# A nanobody against a Paenibacillus DUF2785 protein

The target is a DUF2785 domain-containing protein from Paenibacillus, possibly a single domain of it.

Target sequence: MFKRSFSALAAAAVLQKDQNDVRLDQDTVSRLLERVCQYLEMEQDTRGYVEGKGWAHAIAHGADLLAAAVRHPLSPVDGSGWRVLNVVGQTLFKGYVYSDDEDERLIQVLIALLHRKDSGEVNLGLWLQGIAHDLVRIHADEGATLYFFRSRTNVMNFFKTLYFYPAGEEYRKNLEGHILMLQNMI

Starting nanobody, numbered sequentially along the chain: EVQLVESGGGLVQPGGSLRLSCAASGSISGLRSTAWYRQAPGKGRELVAGIRPVGRLKYADSVKGRFTISRDNAKNTLYLQMNSLRPEDTAVYYCAFFVISEDDPIIREYWGQGTLVTVSS

Structure prediction before any mutation:
């Protein structure tokens, strides 16, 4: 975990430096995007107690790397935009409650994606509704477990943070509806 | 109206395999949360495996490593590959589609009629 987080931070710095005076080739940028998506997808749902600071740093650095990769002009986001959104959404369901602004770092990925003209047919509003629905299914299928409440906390924090970002402005009514619905779930 | 039709159930010996299919007729627009549920006699309905729209596969602990859920979005068909079947897997298996649309605040639920799987010597 910690080794991967440190390596992700270094890779993010390289991509960030490279975005304005491109010297990396497209194959390298594509491989980095693929690696960070795989890294974040492979972090498994844990329902027991784990050491939280190391886990949170790995996710935050993975988000930084993903944002840097998405910002890079050679990144192939036209075929990957929905996957990028889903990778971000999946972090909310990993069974750990984030407390050190990881939601703000995840929102930087959304901002990076929305600034891409070639992000494809992503639909942020539908994606937000999909996140809310996942909580509904978790509750219906598994009940009001610790995993459900941890996931709901992450989703609620993410929605509230996005609500106040300019990137979230178009979706504020939808976010209000989702927040109110999720607050009333027992 | 969307209609779900399950197939592939039947009688199989312990250790055998079956592949369930659930074909959706009609047009589905939006995100889909899709799942297989099962109900054994005298038991409540339980989740077996699901594909959630933000990309999480979920398996019941009792079927992990033996069952594989998959989906063909072009054909609107959900599959369940069931390997290493055990007598306790005997149940009626139901597929469900939950359709999520940005324009409709109500999540639409569609359920199949069920297909019987019997695992017995």
């Amino acid at each position: 975990m910690f080794k991967r987080s440190f390596s992700a931070l270094a890779a993010a710095a390289v991509l960030q430096k490279d975005q304005n005076d491109v010297r990396l080739d497209q194959d390298t940028v594509s491989r980095l995007l693929e690696r960070v998506c795989q890294y974040l997808e492979m972090e498994q749902d844990t329902r027991g107690y784990v050491e939280g600071k190391g886990w949170a740093h790995a996710i935050a650095h993975g988000a930084d790397l993903l944002a840097a990769a998405v910002r890079h002009p050679l990144s192939p986001v036209d075929g990957s935009g929905w996957r990028v959104l889903n990778v971000v959404g999946q972090t909310l369901f990993k069974g750990y409650v984030y407390s050190d602004d990881e939601d703000e770092r995840l929102i930087q990925v959304l901002i990076a994606l929305l600034h891409r003209k070639d992000s494809g047919e992503v639909n942020l509003g539908l994606w937000l509704q999909g996140i809310a629905h996942d909580l509904v299914r978790i509750h219906a299928d598994e009940g009001a477990t610790l995993y459900f409440f941890r996931s709901r906390t992450n989703v609620m924090n993410f929605f509230k943070t996005l609500y106040f970002y300019p990137a979230g402005e178009e979706y504020r009514k939808n976010l209000e509806g989702h927040i109110l619905m999720l607050q009333n779930m027992i | 109206e969307v209609q779900l039709v399950e197939s592939g159930g039947g009688l199989v010996q312990p250790g055998g395999s079956l592949r369930l299919s659930c074909a959706a007729s009609g047009s589905i627009s939006g995100l889909r949360s899709t799942a297989w549920y099962r109900q054994a006699p005298g038991k409540g309905r339980e989740l077996v495996a699901g594909i959630r729209p933000v990309g999480r596969l979920k398996y019941a602990d009792s079927v992990k490593g033996r069952f594989t859920i998959s989906r063909d979005n072009a054909k609107n068909t959900l599959y369940l590959q069931m390997n290493s079947l055990r007598p306790e897997d005997t149940a009626v298996y139901y597929c469900a589609f939950f359709v999520i649309s940005e324009d409709d605040p109500i999540i639409r639920e569609y359920w199949g009629q069920g297909t019987l799987v019997t695992v017995s010597s």

Every structure and binding outcome here is a prediction, with no experimental measurement of affinity behind it.

## The binder's CDR3 and its surroundings

The first mutant is F98L/S101A. In the binder's CDR3, F98 lies against target H133 and R137, while S101 only grazes target L126 and Q129. This mutant is predicted to bind far worse than the starting design, which remains the current lead. It yields no reliable model of the complex, so its contacts cannot be read. Losing the aromatic ring is a plausible cause, but the two mutations are not separated.

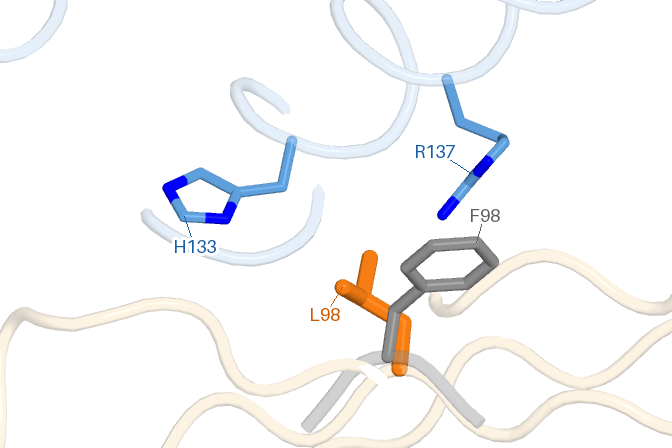
F98L beside target H133 and R137, with the old side chain gray, the new one orange and target residues blue. In every panel, a dashed line is a polar contact in that particular model; the discussion ignores those that don't recur across predictions.

L31Q/F98M changes the same phenylalanine together with L31 of CDR1, which rests on target W82 and L126. The pair scores far below the current lead. Q31 only brushes target L126 and G130, and M98 keeps R137 but loses H133. A polar amide probably suits the hydrophobic patch poorly, and flexible methionine lacks a flat face for histidine; either could be responsible.

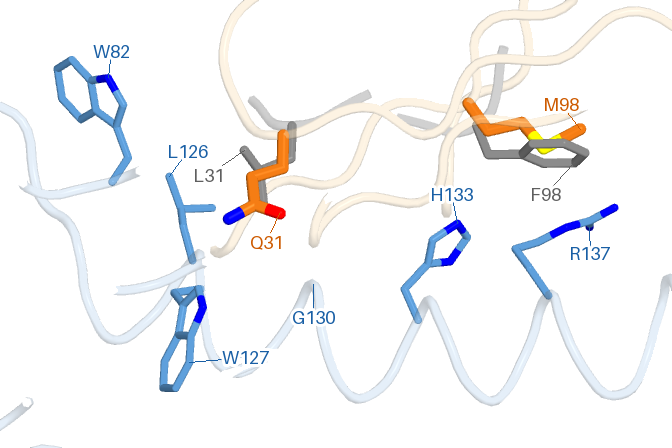
L31Q/F98M with target W82, L126, W127, G130, H133 and R137.

F98Y/P105Y adds a hydroxyl to the ring lying on target H133 and R137 and replaces a CDR3 proline that has no lasting target contact. The mutant is predicted to bind better and becomes the current lead. Y98 retains both partners and hydrogen-bonds to R137. Y105 spreads over target G125, L126 and Q129 and hydrogen-bonds to N123, which binder E102 releases, while binder I100 gains contact with L126. The broader footprint may explain the gain, though neither mutation can be credited alone.

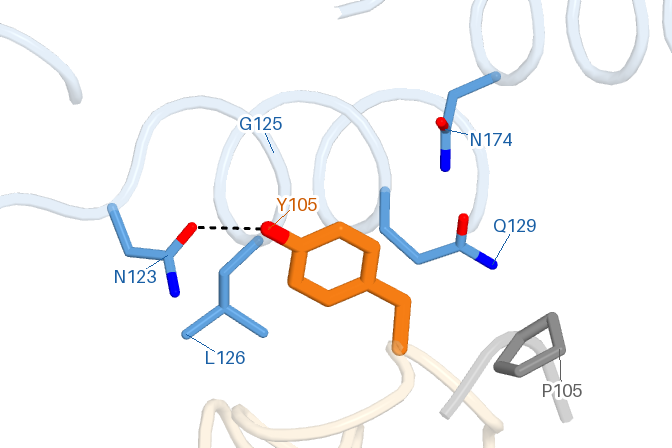
P105Y near target N123, G125, L126, Q129 and N174, with the old binder laid onto the new pose.

## CDR2 and the target's acidic patch

R52K alters a CDR2 arginine that touches target D134 and I138 and forms a salt bridge with E142. Predicted binding is about the same, and the current lead stays. K52 still touches D134 but pairs with target D141, and binder R56 picks up a salt bridge to D134. The clustered carboxylates apparently offer interchangeable partners.

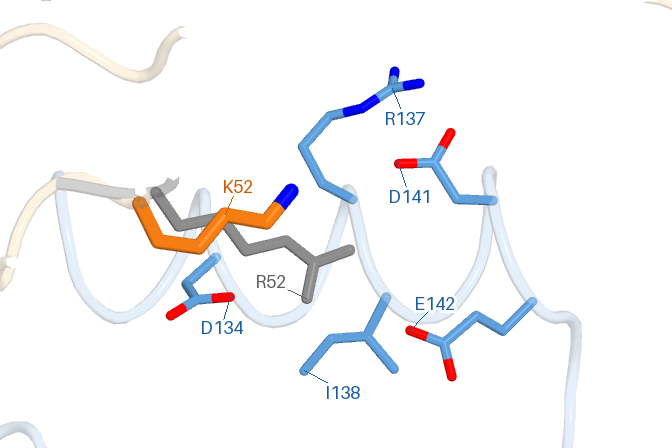
R52K among target D134, R137, I138, D141 and E142.

R56V/K58R changes two other basic residues of CDR2. R56 sits near the like charge of target K94, whereas K58 forms a salt bridge with target E142. Together the mutations are expected to enhance affinity, and both are carried forward. V56 settles against target Q90 and F93, and R58 keeps the salt bridge while also lying against Y147. Relief of repulsion, new nonpolar contact and arginine's broad guanidinium group may each contribute.

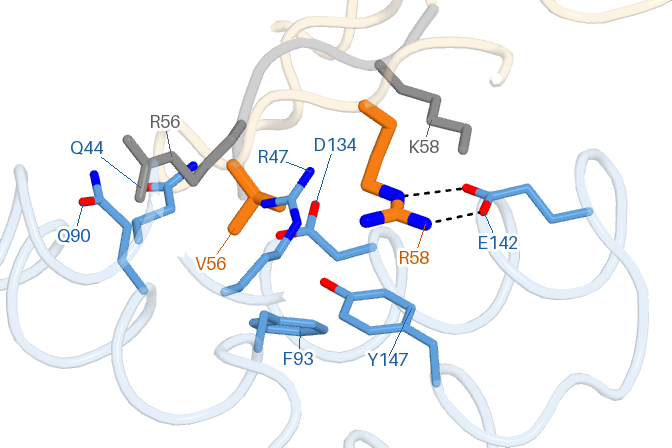
R56V/K58R with target Q44, R47, Q90, F93, D134, E142 and Y147.

P53V replaces a CDR2 proline that rests on target G130, H133 and D134. This mutant outperforms the current lead in silico and takes its place. V53 gives up H133 but keeps the other contacts, and the backbones of binder V53 and V54 now both hydrogen-bond to D134. Proline has no amide hydrogen to donate, so replacing it probably lets the loop present its backbone to the carboxylate.

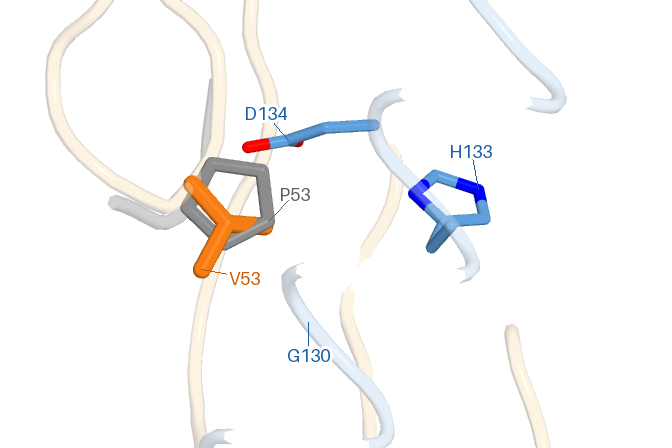
P53V against target G130, H133 and D134.

## The CDR3 tip near target L126

In S101F/Y105L, the binder loses a serine that skims target L126 and a tyrosine that covers G125, L126 and Q129 while hydrogen-bonding to N123 and the L126 backbone. The mutant scores level with the current lead and is not kept. F101 still hardly reaches the target, and L105 touches L126 and bonds to Q129 through its own backbone. The tyrosine's contacts may be replaceable.

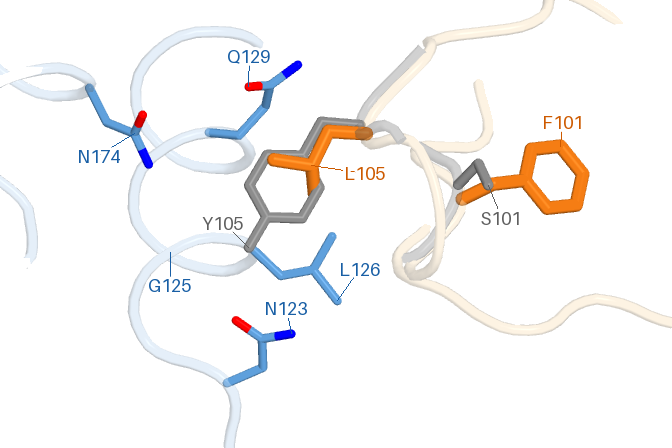
S101F/Y105L near target N123, G125, L126, Q129 and N174.

T34M/E102P combines a change at T34 of CDR1, which makes no persistent target contact, with one at E102, now resting on target L126. Affinity is expected to stay much the same, so neither is adopted. M34 also stays clear of the target, and P102 only brushes N123 and L126. Both positions seem peripheral to recognition.

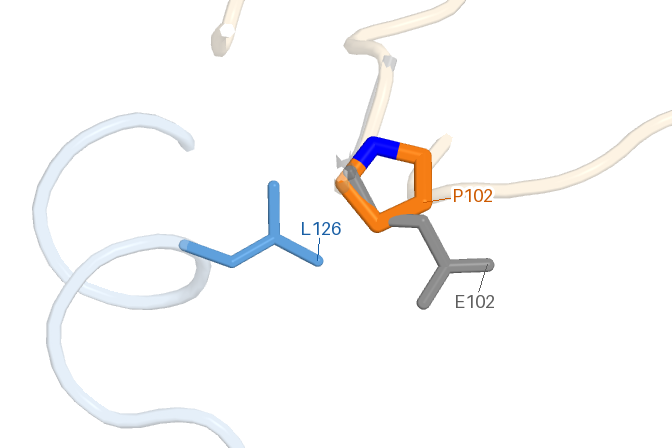
E102P beside target L126.

## Position 98 opposite target R137

Y98R replaces the binder ring that lies on target H133 and R137 and hydrogen-bonds to the latter. The mutant is predicted to bind far worse than the current lead. R98 loses H133 and brings its positive charge close to R137. Elsewhere, binder L31 leaves target W82 and L126, binder Y37 loses its bond to R137, and binder R32 gains a salt bridge to D134. Repulsion and loss of the ring probably unsettle the wider interface.

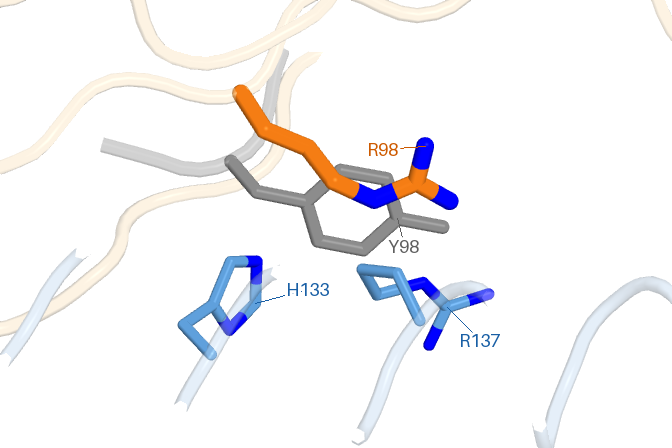
Y98R opposite target H133 and R137.

Y98F removes only the hydroxyl of the same tyrosine, the group able to hydrogen-bond to target R137. In silico it performs on a par with the current lead, which keeps Y98. F98 still lies on H133 and R137, without the bond. The ring therefore seems to matter more than the hydroxyl, consistent with the steep predicted losses of the mutants carrying leucine, methionine or arginine here.

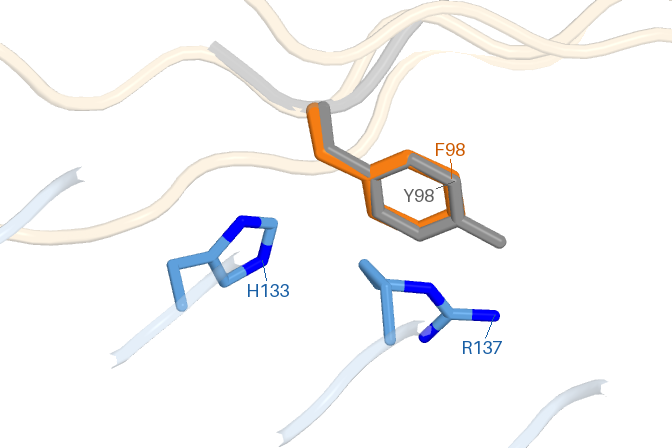
Y98F against target H133 and R137.

## Contacts across the binding loops

L31W/R52Q enlarges the binder leucine on target W82 and L126 and neutralizes R52. In the current lead, that arginine pairs with target D141 and touches both D134 and the like-charged R137. No clear change in binding is predicted, and the mutant is set aside. W31 adds target W127 to the hydrophobic contacts, while Q52 keeps only D134. Losing the salt bridge may be offset by reduced repulsion or by the larger ring.

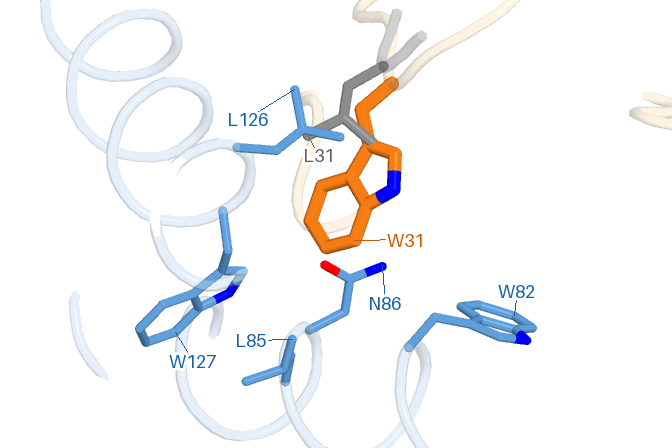
L31W with target W82, L85, N86, L126 and W127.

V56L/Y105T lengthens the binder valine on target Q90 and F93 and shortens the tyrosine spanning target N123 to Q129. It scores about even with the current lead, which is retained. L56 keeps F93, T105 scarcely reaches Q129, and binder E102 regains its hydrogen bond to N123. Either aliphatic residue seems adequate at position 56, and the restored bond may partly compensate for the tyrosine.

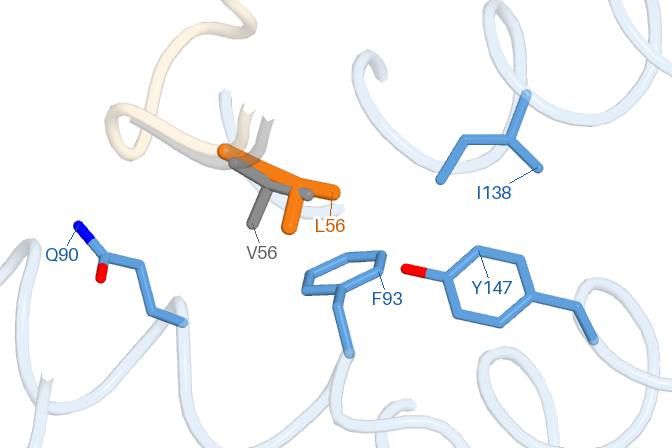
V56L near target Q90, F93, I138 and Y147.

Y105Q/I107Y again removes the tyrosine from target N123, G125, L126 and Q129, and also changes I107 of CDR3, which touches target H133. Expected affinity is essentially unchanged, so the current lead stands. Q105 holds only a backbone hydrogen bond to Q129, Y107 maintains the H133 contact, and binder Y37 loses its bond to R137. The contacts do not explain why these losses cost so little.

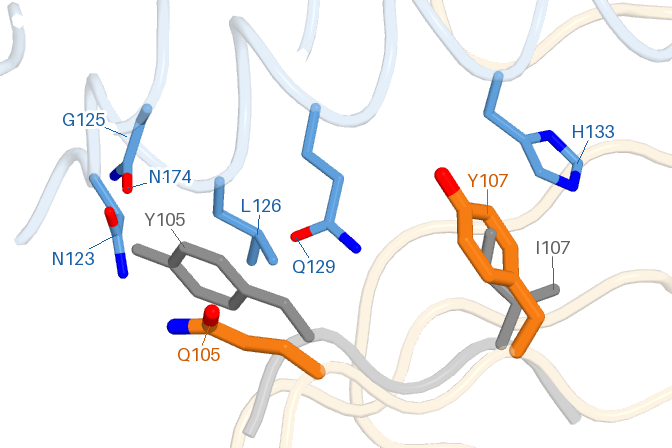
Y105Q/I107Y with target N123, G125, L126, Q129, H133 and N174.

V53I/I107L makes conservative changes to binder V53, which touches target G130 and D134, and I107, which touches H133. The mutant matches the current lead in silico without displacing it. I53 contacts G130 and H133 and preserves the backbone bond to D134, while L107 stays on H133. This fits the idea that the backbone amide at position 53 matters more than the exact side chain.

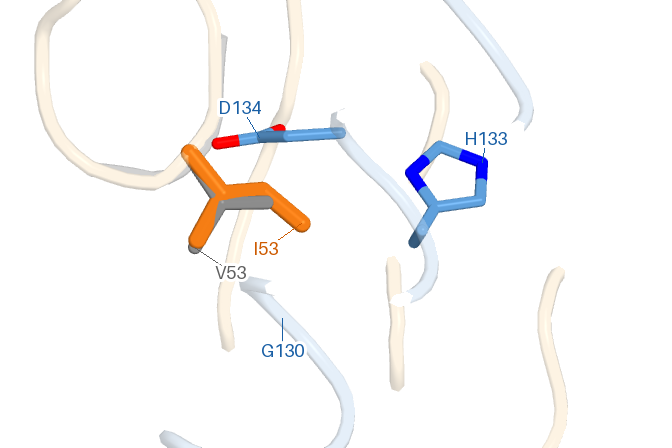
V53I against target G130, H133 and D134.

Y105L alone removes the binder's aromatic contact with target G125, L126 and Q129 and its hydrogen bonds to N123 and the L126 backbone. The mutant is predicted to bind about as well as the current lead and is not carried forward. L105 again touches L126 and bonds through its backbone to Q129. Tyrosine thus appears dispensable here. The earlier gain from F98Y/P105Y might reflect removal of the proline, but no mutant tests that directly.

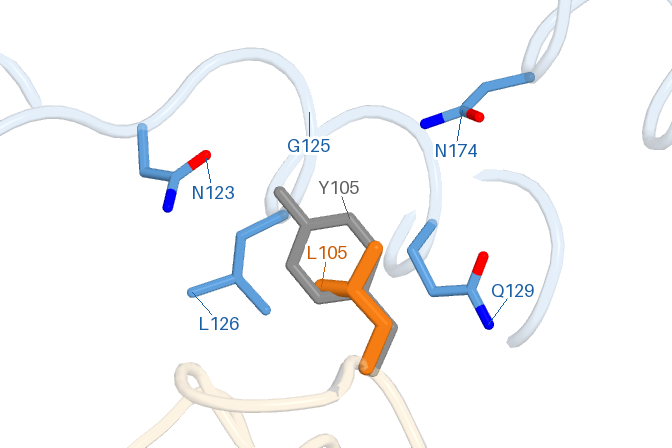
Y105L near target N123, G125, L126, Q129 and N174.

S33G/G55P changes two residues with only glancing contacts: S33 of CDR1, near target H133, D134 and R137, and G55 of CDR2, near target Q90. The pair is expected to reduce affinity sharply and is discarded. G33 has no stable contact, and P55 meets target F93. As with Y98R, binder L31 leaves W82 and L126, Y37 loses its bond to R137, and R32 pairs with D134. Adding a glycine to one loop and replacing one with proline in another may distort their backbones, though the blame cannot be divided.

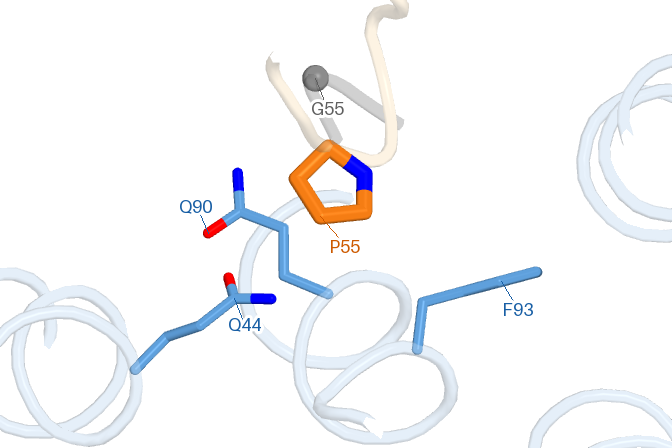
G55P near target Q44, Q90 and F93.

## The interface as a whole

The best design overall carries P53V/R56V/K58R/F98Y/P105Y. It is predicted to bind far better than the starting nanobody, with a confidently modelled interface.

Final sequence: EVQLVESGGGLVQPGGSLRLSCAASGSISGLRSTAWYRQAPGKGRELVAGIRVVGVLRYADSVKGRFTISRDNAKNTLYLQMNSLRPEDTAVYYCAFYVISEDDYIIREYWGQGTLVTVSS

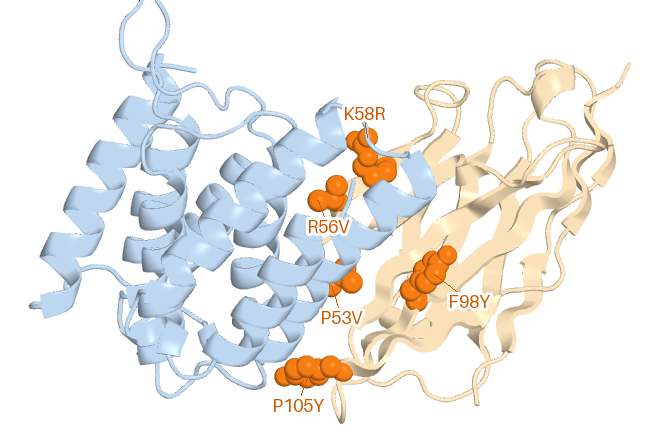
The final complex, with the target pale blue, the binder pale orange and side chains that differ from the start as orange spheres.

The predictions favor a binder centered on the target helix bearing G130, H133, D134 and R137. Binder position 98 calls for an aromatic ring, phenylalanine or tyrosine, against H133 and R137, with I100 and I107 also touching the histidine. At position 53, valine or isoleucine leaves a backbone amide available to D134, whose carboxylate also bonds to the backbone of V54.

Around this center, the models favor a hydrophobic residue at binder position 31 for target W82 and L126. They also favor an aliphatic residue at 56 for target F93, combined with arginine at 58 for E142 and Y147. Framework residues Y37 and L47 meet target D141, although their replacement is untested. Binder positions 34, 52, 101, 102, 105 and 107 accept substitutions with little predicted change, mostly in paired mutants, so extra contacts there need not mean higher predicted affinity.

The predictions argue against a nonaromatic residue at binder position 98, particularly a positive one facing target R137, and against proline at 53. With less certainty, because these come from paired mutations, they also disfavor glutamine at 31, a positive charge at 56 near target K94, and glycine at 33 combined with proline at 55.